The target is the S-adenosylmethionine decarboxylase proenzyme from an unclassified Paenibacillus.

Target sequence: MQYSTFGRHTVVDVWGVDSSFLDNVDFLQLIMVNAAEKSSATVLSVIHKKFIPSGCSILVLLSESHLSIHTYPEEDFAAIDCYTCGKRVDPKIAIDYLVDILKPQKMYTKTLVRGSNEIVVLD

Starting minibinder sequence: GRLSIEEIIEKAKKLARKIVGDENAKVTVVSQSPPTKELRAIIELKVEKGDEVYKAFVLVYKDEPYYELFVSKDGRLLAKERVKTN

This is the structural model for those sequences.
Amino acid sequence: MQYSTFGRHTVVDVWGVDSSFLDNVDFLQLIMVNAAEKSSATVLSVIHKKFIPSGCSILVLLSESHLSIHTYPEEDFAAIDCYTCGKRVDPKIAIDYLVDILKPQKMYTKTLVRGSNEIVVLD
Amino acid sequence: GRLSIEEIIEKAKKLARKIVGDENAKVTVVSQSPPTKELRAIIELKVEKGDEVYKAFVLVYKDEPYYELFVSKDGRLLAKERVKTN
Repeated sequence: MQYSTFGRHTVVDVWGVDSSFLDNVDFLQLIMVNAAEKSSATVLSVIHKKFIPSGCSILVLLSESHLSIHTYPEEDFAAIDCYTCGKRVDPKIAIDYLVDILKPQKMYTKTLVRGSNEIVVLD
Repeated sequence: GRLSIEEIIEKAKKLARKIVGDENAKVTVVSQSPPTKELRAIIELKVEKGDEVYKAFVLVYKDEPYYELFVSKDGRLLAKERVKTN
């Protein structure tokens, strides 16, 4: 039996996000789970850590791999990444859902193709 | 037509009380977001059941015949409900 190693890994830096969103772990977990479901991924578990004085990290384990966010409310910034195995679930769908809600003033994104002869950068 | 944001808020408050198991819980609006591409609003509610405080979030969609209500406590999602609006 051969296993497919193909995956897409989208990373995003979002700047100029309302700091009240970025310091609200309950809100972020909600939209992270919804983003994963919008992409047709299957959520297995959610882990978080709140930091002092502010900010949080949230990891969403998916059947297809993961979705994560790390927030820096004092900088109006968050780092987001979504890695999905296979061709069915597109990580960009989850990312686009989050970006629409967070409304950053600027964002920088790259998608990597993994699991072949080399890591290929798209866009 | 479709329900107003205020009508949805009142329905969501009633549902939030049911979810936390206290028909007398104090439910107040903390914030209401501006619209996004998919959403008319995201509304945060504070739900006070005695000394216990829950957060609830109402997602009101532009083009879907439902709203969603999420209830959480201390960073844990307790309930997710999709409620038809027509």

Every structure and binding outcome here comes from a computed prediction, not a measurement.

Problem: Does arginine in place of the binder's Lys37 reduce predicted binding to the target?

Solution: Yes, it reduces it sharply. In the baseline, the best design so far, this loop lysine rests against target Asp100 and hydrogen-bonds to it through the backbone. Arginine keeps the charge, yet the candidate has no reliable placement, suggesting that positive charge alone is not enough.

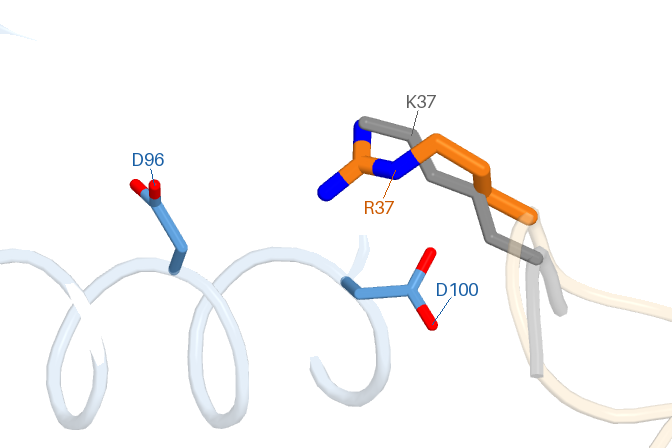
Arginine (orange) in place of binder Lys37 (gray), with target Asp96 and Asp100 (blue). Only one of the repeated predictions is pictured each time, with dashes for its possible hydrogen bonds; the text goes by what most predictions agree on, which may be fewer bonds.

Problem: Does glutamate in place of binder Lys37 leave predicted binding unchanged?

Solution: No, it goes far down. No dependable complex emerges to preserve the contact with target Asp100. Repulsion between acids may contribute, but cannot explain why arginine also fails.

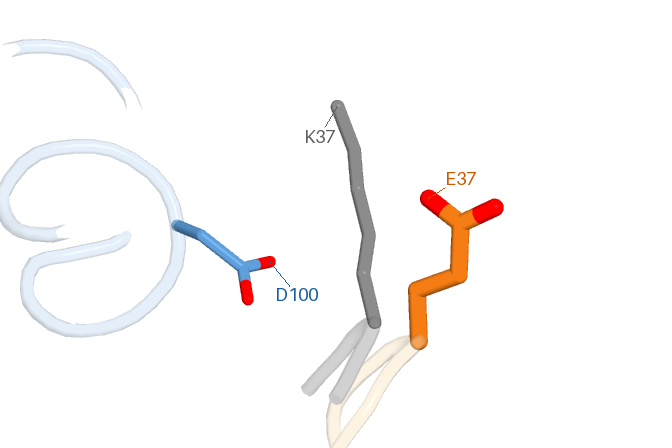
Glutamate in place of binder Lys37, overlaid on the baseline pose, with target Asp100.

Problem: Is isoleucine in place of binder Thr36 likely to hurt the modelled interaction?

Solution: Yes, it likely hurts it badly. This loop threonine touches target Asp100 and Ile101 and hydrogen-bonds to the aspartate. With isoleucine the docking becomes uncertain, perhaps for want of the hydroxyl or of room for a larger group.

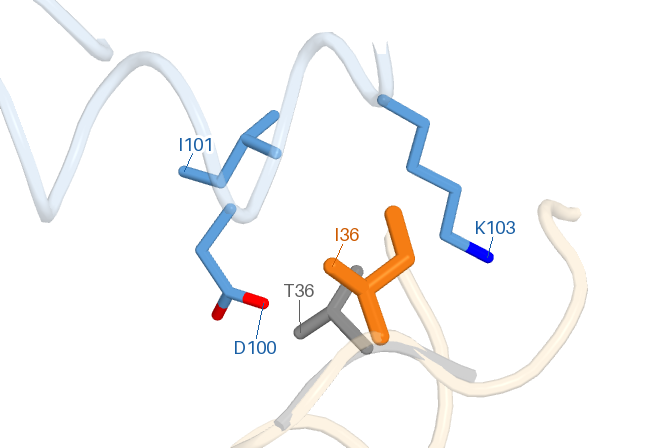
Isoleucine in place of binder Thr36, overlaid on the baseline pose, with target Asp100, Ile101 and Lys103.

Problem: Say the binder has phenylalanine in place of Tyr61. Gain, loss, or no real change in predicted binding?

Solution: A large loss. Tyr61, on the third strand, only grazes target Asn34, yet removing its hydroxyl leaves no convincing bound arrangement. That faint contact does not explain so large an effect.

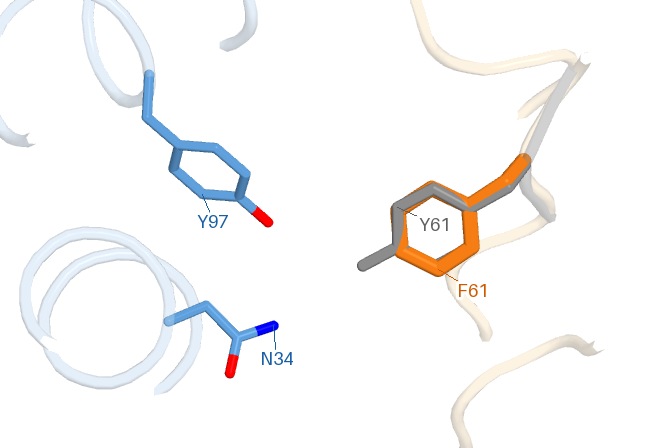
Phenylalanine in place of binder Tyr61, overlaid on the baseline pose, with target Asn34 and Tyr97.

Problem: Should I prioritize a candidate with serine in place of binder Lys80?

Solution: No, predicted binding falls steeply. Lys80, on the fifth strand, forms a salt bridge with Glu37 on a target helix. Serine is short and uncharged, which may be why the candidate finds no settled position.

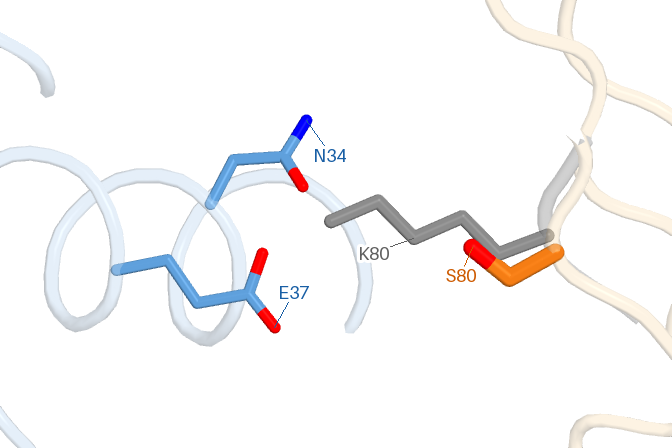
Serine in place of binder Lys80, with target Asn34 and Glu37.

Problem: Does tyrosine in place of binder Lys37 reduce computed binding?

Solution: Yes, greatly. With an aromatic ring where lysine lay against target Asp100, the binder cannot be placed reliably. The loop's backbone hydrogen bond may depend on which side chain it carries.

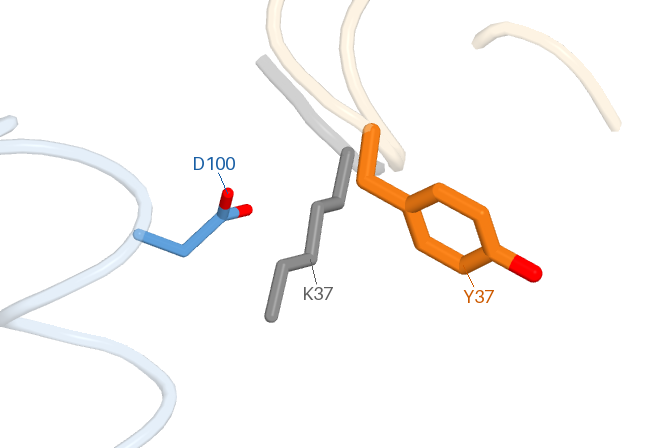
Tyrosine in place of binder Lys37, overlaid on the baseline pose, with target Asp100.

Problem: Does histidine in place of binder Phe70 leave predicted binding unchanged?

Solution: Yes, about unchanged. On the fourth strand, histidine leans on target Leu30 as phenylalanine does, so a more polar ring seems tolerable. Elsewhere, binder Leu39 loses touch with target Ile101, and binder Ser72 and Gly75 lose their hydrogen bonds to target Asp26. The swap is not kept.

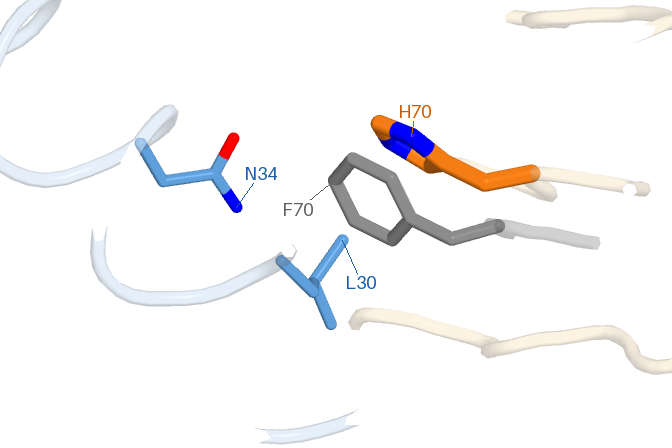
Histidine in place of binder Phe70, with target Leu30 and Asn34.

Problem: Could you tell me whether tyrosine in place of binder Phe57 is likely to hurt the modelled interaction?

Solution: No, it probably stays about the same. This third-strand ring still meets target Phe27 and Leu30, trading contact with target Asp26 for a hydrogen bond to target Asn24. Binder Glu44 loses its own bond to that asparagine, while binder Tyr61 gains bonds to target Asn34 and Tyr97. These changes may cancel out, and the baseline stands.

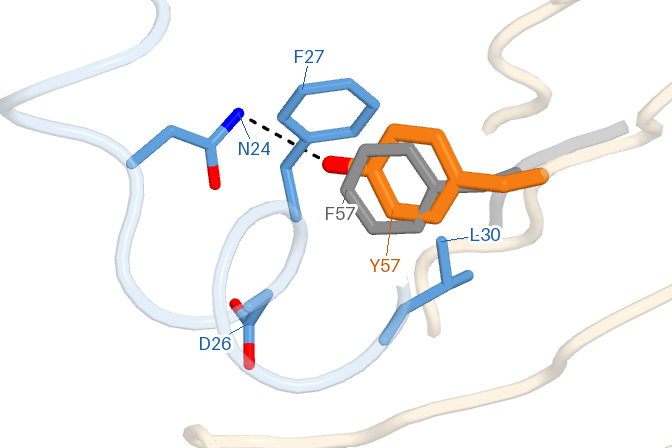
Tyrosine in place of binder Phe57, with target Asn24, Asp26, Phe27 and Leu30.

Problem: Suppose we put asparagine in place of binder Lys80. Gain, loss, or no real change in computed binding?

Solution: A heavy loss. The baseline's salt bridge to target Glu37 gives way to an uncertain complex. A neutral amide can hydrogen-bond, but apparently cannot replace lysine's charge and reach.

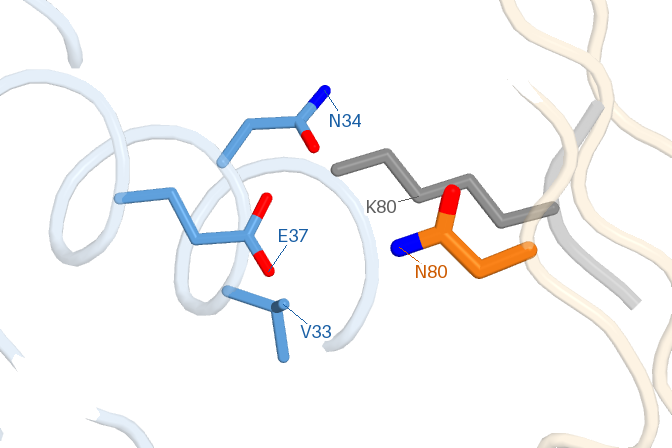
Asparagine in place of binder Lys80, with target Val33, Asn34 and Glu37.

Problem: Should leucine in place of binder Lys80 get priority?

Solution: No, expected binding drops sharply. Leucine offers hydrocarbon bulk but nothing to pair with target Glu37, and no trustworthy docking results. Together with serine and asparagine, it points to a need for the salt bridge.

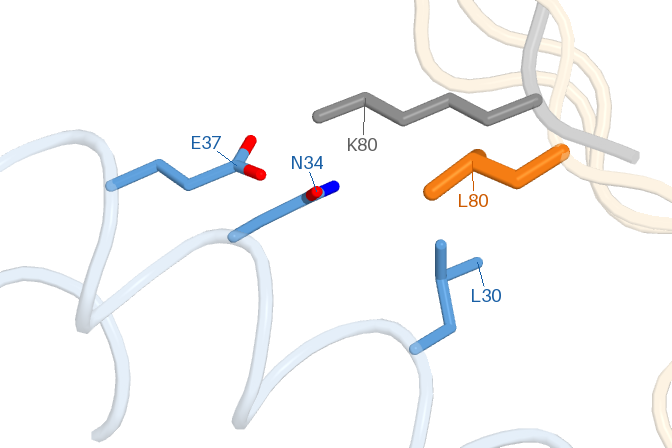
Leucine in place of binder Lys80, with target Leu30, Asn34 and Glu37.

Problem: Does aspartate in place of binder Glu68 reduce predicted binding?

Solution: Yes, it reduces it. Glu68, on the fourth strand, just brushes target Asn34, and the shorter acid leaves the binder's position in doubt. Reach may matter, though such light contact explains little.

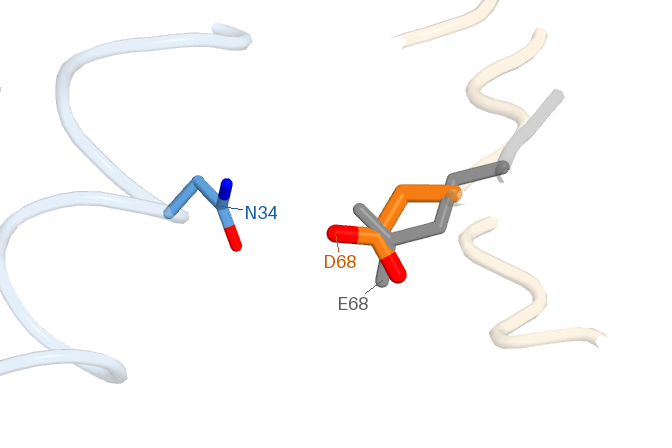
Aspartate in place of binder Glu68, with target Asn34.

Problem: Does histidine in place of binder Ser33 leave computed binding unchanged?

Solution: No, it goes up. Serine, on the first strand, has no steady target partner, whereas histidine lies against target Phe21, plausibly adding useful ring packing. Binder Tyr61 also gains a hydrogen bond to target Tyr97, although binder Glu38 now sits near the like-charged target Asp100. This candidate becomes the baseline.

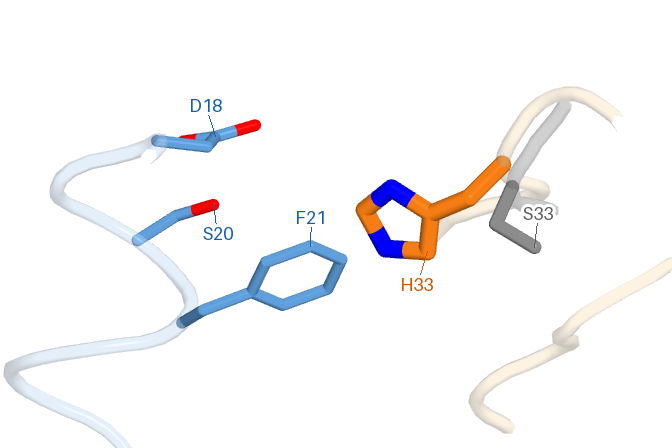
Histidine in place of binder Ser33, with target Asp18, Ser20 and Phe21.

Problem: Is methionine in place of binder Phe57 likely to hurt the predicted interaction?

Solution: Yes, it likely hurts it severely. Phenylalanine covers target Asp26, Phe27 and Leu30, while methionine yields no credible fit. Since tyrosine is tolerated, this helical patch seems to prefer a flat ring to a flexible chain.

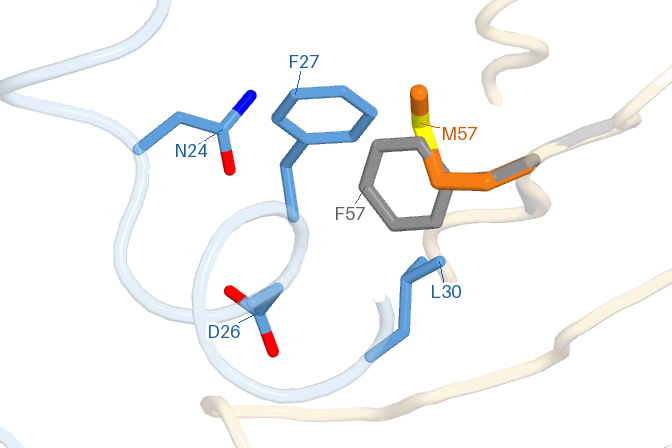
Methionine in place of binder Phe57, overlaid on the baseline pose, with target Asn24, Asp26, Phe27 and Leu30.

Problem: Say we put valine in place of binder Lys37. Gain, loss, or no real change in modelled binding?

Solution: A large loss. The loop's hold on target Asp100 again gives way to an unsettled complex. Basic, acidic, aromatic and branched replacements all fare poorly, and the contacts do not reveal why lysine is so favored.

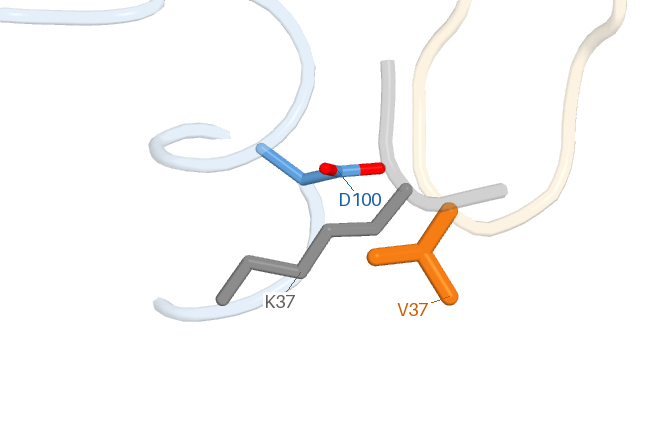
Valine in place of binder Lys37, with target Asp100.

Problem: Should I prioritize aspartate in place of binder Glu44?

Solution: No, predicted binding falls a long way. Glu44, on the second strand, hydrogen-bonds to Asn24 in a target loop. Aspartate keeps the charge but gives no reliable placement, possibly because it is too short for that bond.

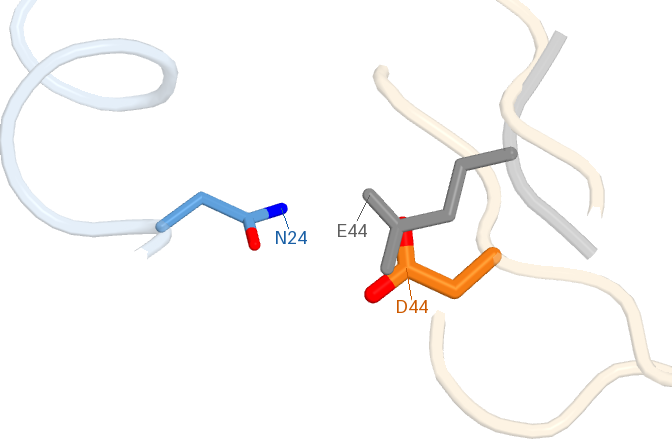
Aspartate in place of binder Glu44, with target Asn24.

Problem: Does histidine in place of binder Leu59 reduce expected binding?

Solution: Yes, drastically. Leu59, on the third strand, nestles against target Leu30, and with histidine the bound arrangement is unresolved. A polar ring probably suits this greasy spot poorly.

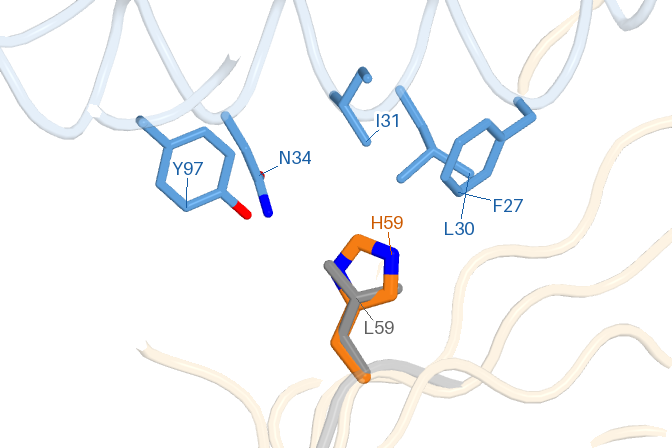
Histidine in place of binder Leu59, overlaid on the baseline pose, with target Phe27, Leu30, Ile31, Asn34 and Tyr97.

Problem: Does leucine in place of binder Glu38 leave predicted binding unchanged?

Solution: No, it goes far up. The loop keeps its backbone hydrogen bond to target Asp100 but no longer holds an acid beside it, and leucine presses against both that residue and target Tyr97. Relieved repulsion and new packing probably outweigh the lost contact between binder Leu59 and target Leu30. The swap joins His33 in the baseline.

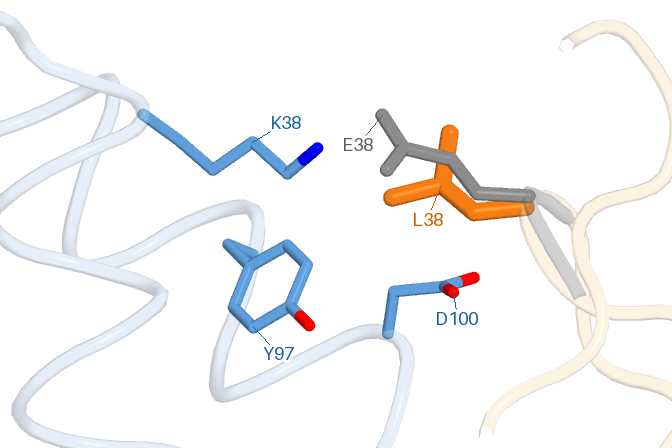
Leucine in place of binder Glu38, with target Lys38, Tyr97 and Asp100.

Problem: Would isoleucine in place of binder Phe57 be likely to hurt the computed interaction?

Solution: Yes, it likely hurts it a great deal. Isoleucine still touches target Phe27 and Leu30 but not Asp26, and binder Pro35 loses its backbone hydrogen bond to target Lys103. As with methionine, hydrophobicity without a ring appears insufficient.

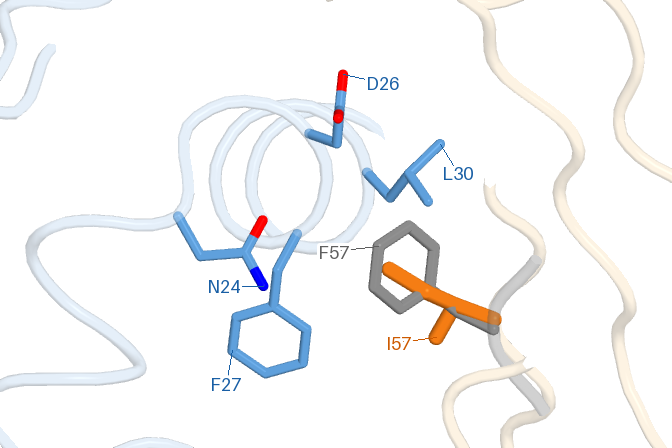
Isoleucine in place of binder Phe57, with target Asn24, Asp26, Phe27 and Leu30.

The best design carries histidine in place of Ser33 and leucine in place of Glu38. Its interface is modelled with confidence, and it is predicted to bind far better than the start.

Final sequence: GRLSIEEIIEKAKKLARKIVGDENAKVTVVSQHPPTKLLRAIIELKVEKGDEVYKAFVLVYKDEPYYELFVSKDGRLLAKERVKTN

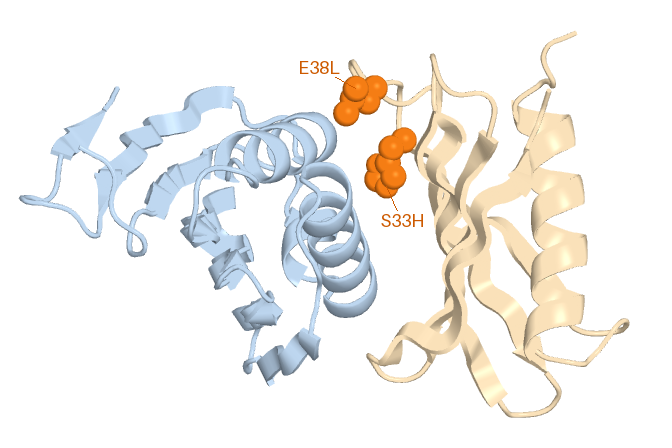
The final complex, with the target pale blue, the binder pale orange and the changed side chains as orange spheres.

For this target, the predictions favor a binder with histidine at 33 against target Phe21, and nonpolar leucine at 38 against target Tyr97 and Asp100. The same loop should keep Thr36 and Lys37, which hydrogen-bond to that aspartate. Over target Phe27 and Leu30, the binder does best with phenylalanine or tyrosine at 57, while its position 70 accepts phenylalanine or histidine. Long charged side chains are favored at binder Glu44 and Lys80, reaching target Asn24 and Glu37 respectively. Binder Tyr61 and Glu68, both hydrogen-bonded to target Asn34 in the final model, are also worth keeping.

The predictions argue against an acid beside target Asp100. Elsewhere on the binder, they disfavor shortening the glutamates at 44 and 68, putting histidine at 59, and giving up the ring at 57, the hydroxyl at 61 or the positive charge at 80.